Designing a minibinder against IalB

The target is invasion protein IalB from Bradyrhizobium.

Target sequence: MMRENNAGGYMRANQVSVLAMMLFAGTVCAHAKDERQIVGSWIVSNNEDRFGKGGTFVAAVLDQNGGTALAVRCIEKDLSIAVIDSSQDPKPLKVGTAYVVKMRTDKEPIMTTAGKAIGDRLIQFDTQADMVRTIRKGRETAIRLENDNGVSRTLIFPTKGNMKALARVADECNLD

Starting binder: MTDYEEINLVYVAFRMLPEPDPELVAEYEEKLKKAKLTPKQRKAKKQFLKNMKKELKEAEEKKQ

Predicted structure:
């Protein structure tokens, strides 16, 4: 709690004001973490854009082995699917690495797209709305990542709670 | 949900944002390293690493 006292303030009003600002600013700078919640298997983080620029609506679910996560994101109205490396492998992804991505939800037809490592732990897919609609309606999504060196990896994501977890993404990125 | 799964999901929640907070990411990376795994989780992690090594070996053999 800020020490709002006027007795010390009249000689050092700037110091009291600066202290109040620093404490308040510290609290504000903690980040907007209060929007985080668990929905079924998903962790959901929905943050409105206070200035009307689109907001950040994201959800992710761990693979059945816990080494990766599948994220579905609507960030400033831009829809994306990504895979996050949470395995703590000391070797980070090489940014720019290209992938062929094959996605299969339940027994639905395989969908193929491209992916690219855009961070140390993040592979973002070229994303079509139908991919997200498919994930949202199913119970399990398999992702096969094939990089340009011939290495491939198959990841399995149980997606319990996907309809509710992805509701804001679907609304904000116009999937309905 | 186990402690490991909760820590992992929170870590992922930070990493899926466009500009992750580096202090929170570092904090949760340390928590992940220290988290106790259930026997089921240890088996799953061991199998994941085994499958990854197998896939890497098969990819290298095809290049030769």
């Amino acid at each position: 709690m800020m020490r709002e006292n006027n007795a010390g303030g009249y000689m050092r009003a700037n110091q009291v004001s600066v202290l109040a600002m620093m404490l308040f600013a510290g609290t504000v700078c903690a980040h907007a973490k209060d929007e985080r919640q668990i929905v079924g298997s998903w962790i959901v983080s929905n943050n409105e854009d206070r200035f009307g620029k689109g907001g950040t609506f994201v959800a992710a679910v761990l693979d059945q082995n816990g080494g990766t996560a599948l994220a579905v994101r609507c960030i400033e109205k831009d829809l994306s699917i990504a895979v996050i490396d949470s395995s703590q492998d000391p070797k980070p992804l090489k940014v720019g690495t290209a992938y062929v991505v094959k996605m299969r939800t339940d027994k639905e037809p395989i969908m193929t797209t491209a992916g690219k490592a855009i961070g140390d732990r993040l592979i973002q897919f070229d994303t079509q709305a139908d991919m997200v609609r498919t994930i949202r309606k199913g119970r399990e999504t398999a992702i096969r990542l094939e990089n340009d060196n011939g290495v491939s990896r198959t990841l399995i994501f149980p997606t319990k709670g996907n309809m509710k977890a992805l509701a804001r993404v679907a609304d904000e990125c116009n999937l309905d | 949900m186990t402690d490991y799964e909760e820590i992992n999901l929170v870590y992922v929640a930070f990493r899926m944002l466009p500009e992750p907070d580096p202090e929170l990411v570092a904090e949760y990376e340390e928590k992940l390293k220290k988290a106790k795994l259930t026997p089921k989780q240890r088996k799953a992690k061991k199998q994941f690493l085994k499958n990854m090594k197998k896939e890497l070996k098969e990819a290298e053999e095809k290049k030769q």

All structures and binding outcomes here are computed predictions; none has been measured.

Problem. The binder's Val12, in helix 1, rests against target strand residues Ala69 and Ile84. What happens with leucine in its place?

Solution. Computed binding goes down sharply, and the starting design remains the baseline. No reliable bound arrangement emerges, suggesting that this spot suits valine's compact, branched shape.

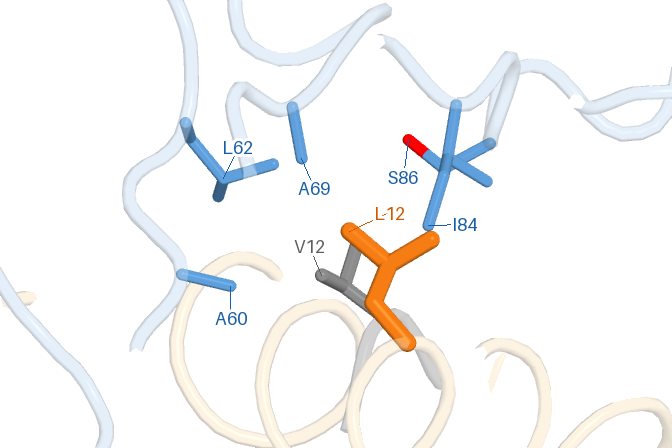
Leucine in place of binder Val12 near target Ala69 and Ile84, with the old side chain gray, the new one orange and target residues blue. Each close-up shows one of several predicted models, with close polar atoms joined by dashes; a bond that most other predictions lack is treated as absent in the text.

Problem. Binder Asn51, in helix 3, has no lasting contact with the target. How does threonine fare there?

Solution. It comes out ahead in the prediction and joins the baseline. Thr51 makes no lasting contact either, but the binder repositions. Its Tyr4 trades a hydrogen bond to the backbone of target Gly66 for one to that of Gln88, and its Tyr11 reaches Ile84. Its Asn8 leaves Leu62 and lies against Ser86, no longer hydrogen bonding to it. The benefit is presumably indirect.

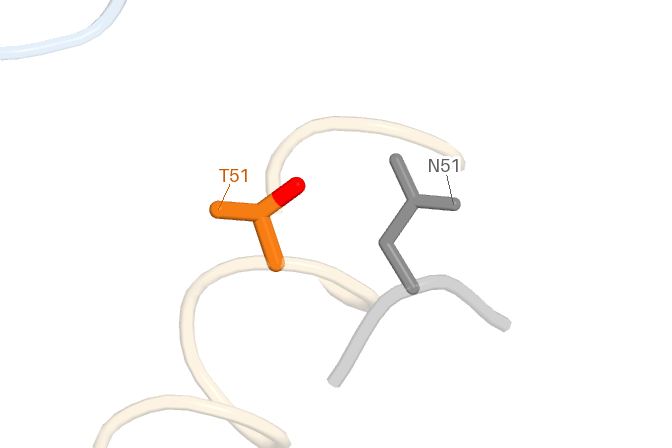
Threonine in place of binder Asn51, with the old binder overlaid on the new pose and no target residue near enough to draw.

Problem. Tyr11, in the binder's first helix, lies against target Ile84, Ser86 and Arg121. What does glutamate do here?

Solution. The design ranks far worse. Glu11 hydrogen bonds to Ser86 but loses Ile84 and Arg121. Elsewhere, binder Arg15 gains a salt bridge to target Asp120, while binder Phe48 leaves Ser86. The new polar links apparently cannot replace the ring's broad surface.

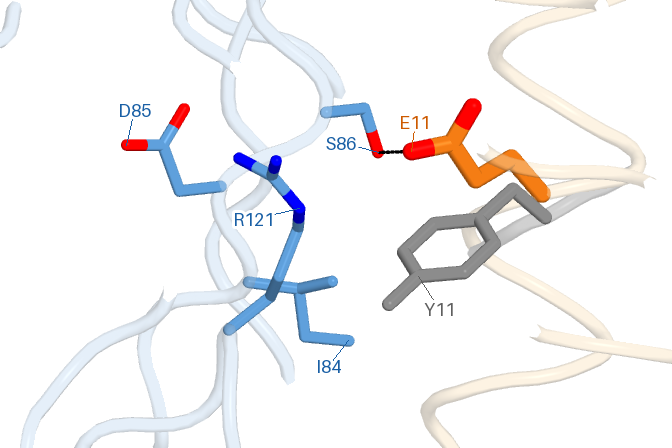
Glutamate in place of binder Tyr11, with target Ile84, Ser86 and Arg121.

Problem. The binder's Ala13, also in helix 1, only grazes target Arg36. What follows from leucine in its place?

Solution. Predicted affinity increases, and the baseline now carries Leu13 and Thr51. Leucine settles against Arg36, and binder Met16 gains target Ala59, Ala71 and Arg73, though Tyr11 loses Ile84. The larger nonpolar group probably fills spare room along arginine's hydrocarbon stem.

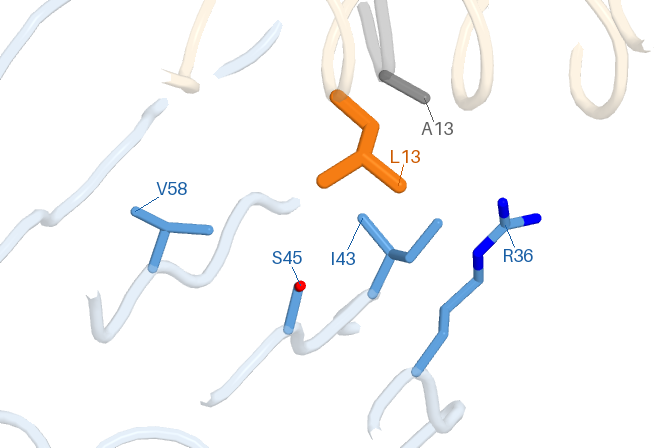
Leucine in place of binder Ala13, with target Arg36, Ile43, Ser45 and Val58.

Problem. Binder Met16, in helix 1, covers target Val58, Ala59, Ala60, Ala71 and Arg73, and its backbone hydrogen bonds to Arg73. How does lysine compare?

Solution. The substitution is predicted to be severely damaging. The binder shifts, and Lys16 touches Ala71, Arg73 and Ile84 but gives up the rest, hydrogen bond included. A positive charge is probably costly on a greasy patch beside the positive Arg73.

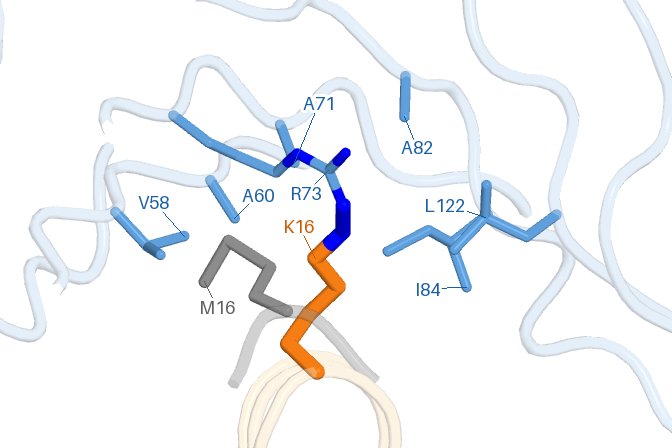
Lysine in place of binder Met16, with target Val58, Ala60, Ala71, Arg73 and Ile84.

Problem. In helix 3, binder Ala44 meets the target loop residue Gln88. What is the effect of leucine?

Solution. It comes out behind in the prediction. Leu44 keeps Gln88 and adds Pro90, but the pose changes and binder Lys40 loses Gln88. The extra bulk may push the helix out of position.

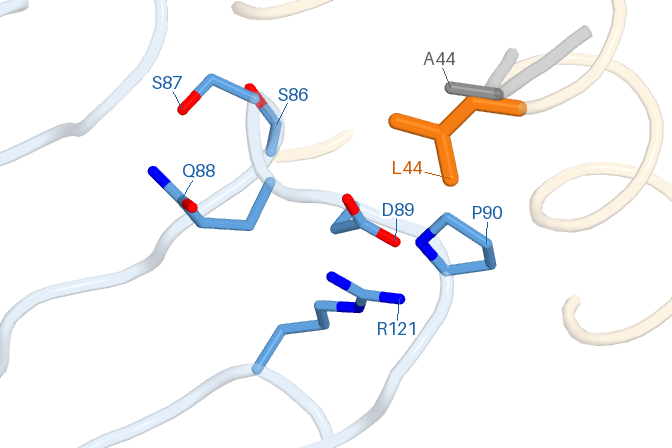
Leucine in place of binder Ala44, with target Gln88 and Pro90.

Problem. Glu23, in the binder's second helix, just brushes target Lys33. What about tyrosine?

Solution. Computed binding is essentially unchanged, and the baseline keeps glutamate. Tyr23 finds target Val28, a contact that seems too peripheral to matter.

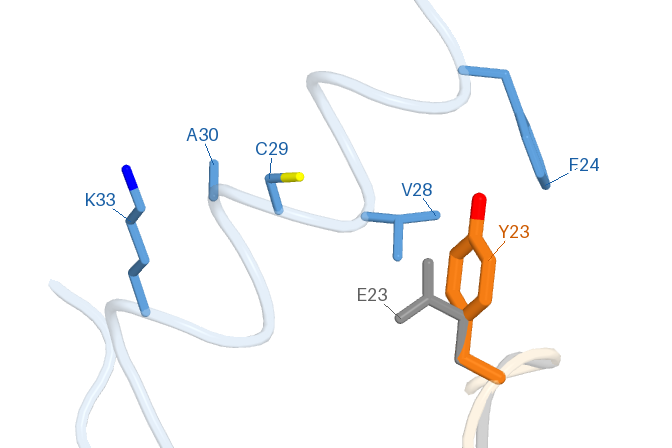
Tyrosine in place of binder Glu23, with target Val28 and Lys33.

Problem. Binder Leu13 leans on target Arg36. This round puts glutamate in its place; how does it rank?

Solution. It ranks worse, although Glu13 forms a salt bridge with Arg36 and a hydrogen bond with target Ser45. These may not repay the cost of stripping water from a charge and losing leucine's nonpolar surface.

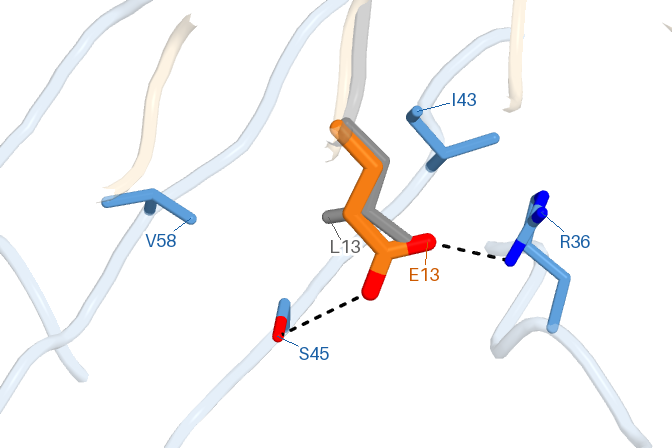
Glutamate in place of binder Leu13, with target Arg36 and Ser45.

Problem. The binder's Lys40, in helix 3, touches target Gln88. What does glutamine change?

Solution. The substitution is predicted to be tolerated, with no gain, so lysine stays. Gln40 makes the same contact, which suggests the charge is dispensable.

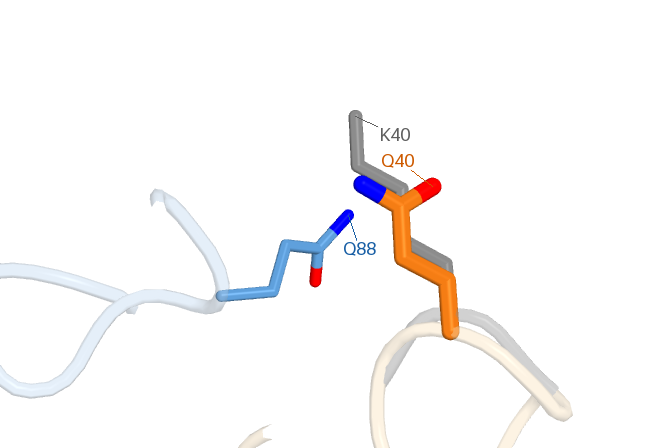
Glutamine in place of binder Lys40, with target Gln88.

Problem. Binder Asn8, in helix 1, hydrogen bonds to the backbone of target Gly66 and touches Ser86. How does the longer glutamine do?

Solution. Predicted affinity decreases. Gln8 keeps the Gly66 bond, adds hydrogen bonds to Ser86 and reaches Leu62, but the binder moves. Its Met16 loses target Ala59 and Ala60, and its Glu27 loses a salt bridge to Arg36. The local gains seem to cost a better overall fit.

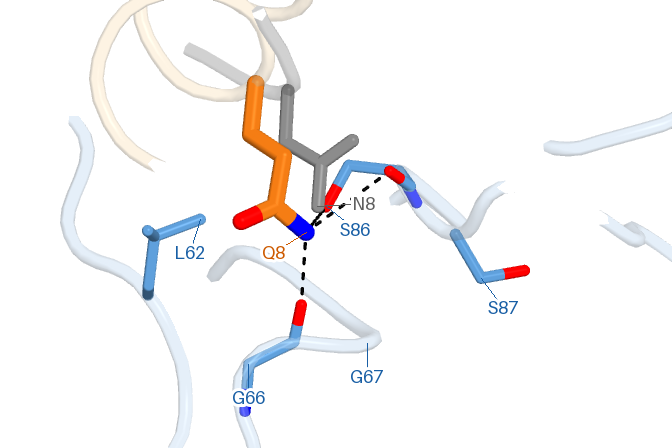
Glutamine in place of binder Asn8, with target Leu62, Gly66 and Ser86.

Problem. Early in helix 1, binder Glu5 rests on target Leu62. What happens with asparagine?

Solution. Computed binding goes down. Asn5 still touches Leu62, so the contacts offer no explanation, though asparagine is generally less favorable in helices.

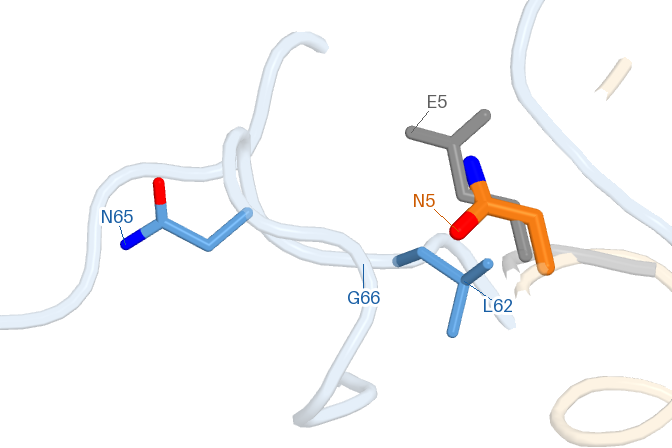
Asparagine in place of binder Glu5, with target Leu62, Asn65 and Gly66.

Problem. Binder Val12 still sits on target Ala69 and Ile84. What if phenylalanine takes its place?

Solution. The design ranks worse. Phe12 keeps both partners and adds Leu62 and Thr68, while the pose shifts. Leucine's setback was greater despite its smaller size, so shape probably matters as well as bulk.

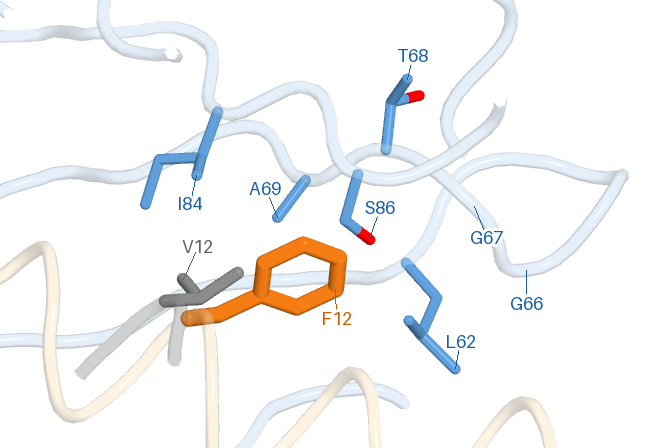
Phenylalanine in place of binder Val12, with target Leu62, Thr68, Ala69 and Ile84.

Problem. This round tries tryptophan in place of binder Glu5, which contacts target Leu62. What is the result?

Solution. Tryptophan comes out behind in the prediction, despite spreading over Leu62, Gln64, Asn65 and Gly66. Again the contacts do not say why. Glutamate's charge or helix preference may contribute something both replacements lack.

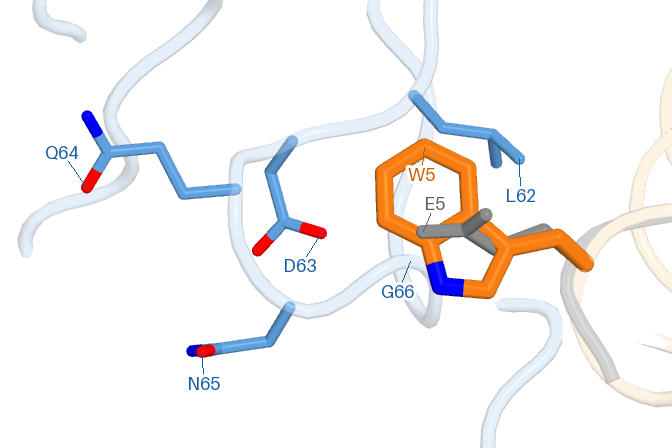
Tryptophan in place of binder Glu5, with target Leu62, Gln64, Asn65 and Gly66.

Problem. Binder Arg15, in helix 1, lies on target Ile84. How does methionine fare?

Solution. Predicted affinity holds about level, and arginine is retained. Met15 keeps Ile84 and adds Leu122. A long, flexible chain appears sufficient, charged or not.

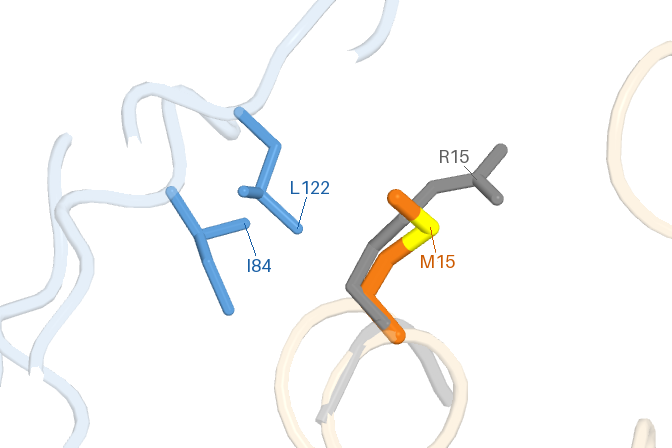
Methionine in place of binder Arg15, with target Ile84 and Leu122.

Problem. Leu24, in the binder's second helix, hardly reaches target Arg36. What does phenylalanine do there?

Solution. It is predicted to be damaging. Phe24 is similarly marginal to the interface, and contacts appear elsewhere, such as binder Leu13 with target Ile43. These leave the decline unexplained; the ring might disturb the binder's own packing.

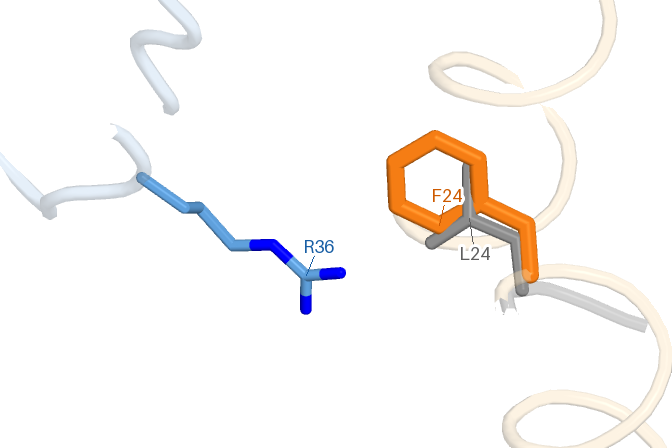
Phenylalanine in place of binder Leu24, with target Arg36.

Problem. What comes of glutamine in place of binder Val12, the partner of target Ala69 and Ile84?

Solution. Computed binding goes down steeply, with no dependable pose to inspect. Glutamine lacks valine's shape, as leucine and phenylalanine do, and probably suffers further from bringing a polar amide to a nonpolar spot.

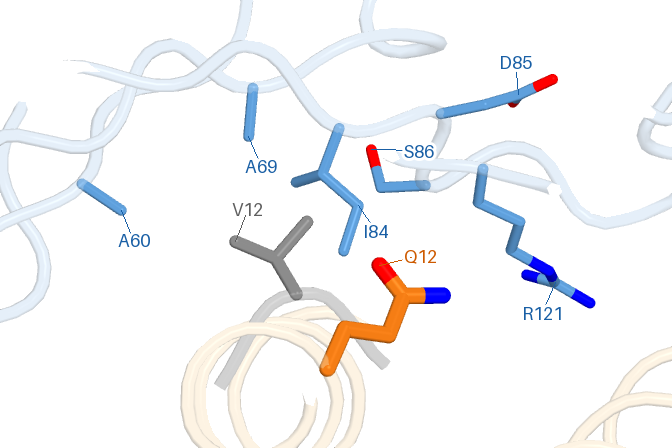
Glutamine in place of binder Val12, with target Ala69 and Ile84.

Problem. Binder Pro18, in the loop after helix 1, touches target Ile75. How does asparagine compare?

Solution. The variant ranks worse, though Asn18 still meets Ile75. Proline may steady the loop and offer isoleucine a more suitable nonpolar face.

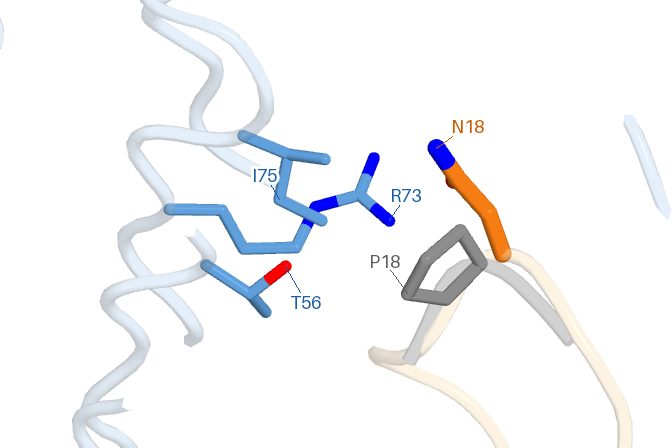
Asparagine in place of binder Pro18, with target Thr56, Arg73 and Ile75.

Problem. Binder Tyr4, in helix 1, hydrogen bonds to the backbone of target Gln88. What is the effect of glutamine?

Solution. Predicted affinity decreases. Gln4 finds no stable partner, binder Lys40 loses Gln88, and binder Lys45 loses its hydrogen bond to the backbone of target Ser86. Tyrosine's reach probably helps hold this target loop near helix 3.

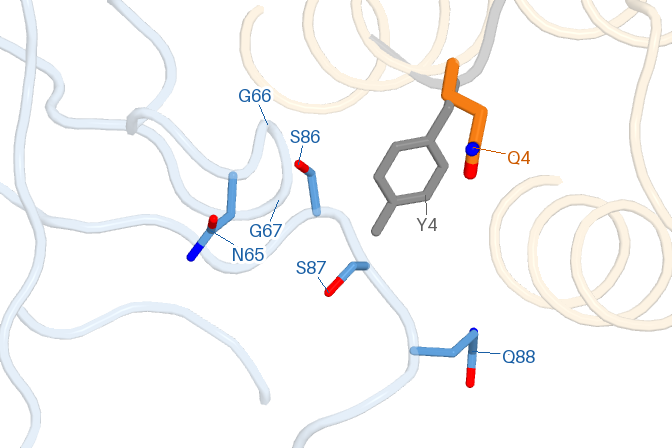
Glutamine in place of binder Tyr4, with target Gly66, Ser86 and Gln88.

The best design carries threonine in place of Asn51 and leucine in place of Ala13. It ranks far better than the start, with a confidently predicted interface.

Final binder: MTDYEEINLVYVLFRMLPEPDPELVAEYEEKLKKAKLTPKQRKAKKQFLKTMKKELKEAEEKKQ

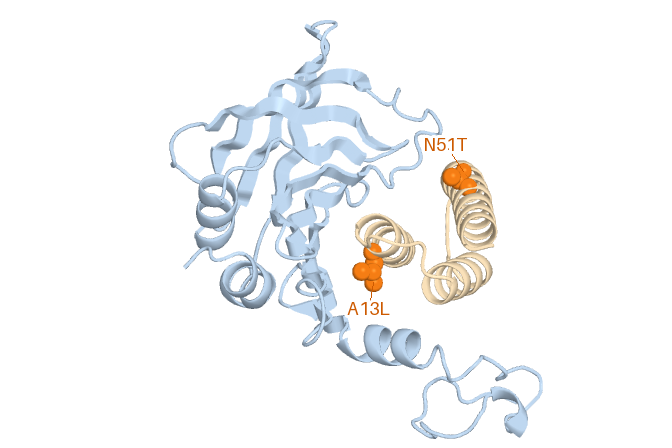
The final complex, with the target pale blue, the binder pale orange and the side chains that differ from the start as orange spheres.

Against IalB, the predictions favor a first helix laying well-fitted, largely nonpolar side chains across the target's strands. The most sensitive binder positions are Val12, compact against target Ala69 and Ile84; Met16, uncharged and flexible over Val58 to Ala60, Ala71 and Arg73; and Tyr11, aromatic against Ser86 and Arg121. At binder position 13, leucine suits target Arg36 better than alanine or glutamate.

Around that core, the predictions favor binder Tyr4 and Asn8 hydrogen bonding to the target's loop backbone, a small Ala44 beside Gln88 and a rigid Pro18 on Ile75. Binder Glu5, Leu24 and Thr51 are preferred for less evident reasons, while positions 15, 23 and 40 tolerate the alternatives tried. The things to avoid are charge at binder positions 11, 13 and 16, and extra bulk at 8, 12 and 44, even when it adds contacts.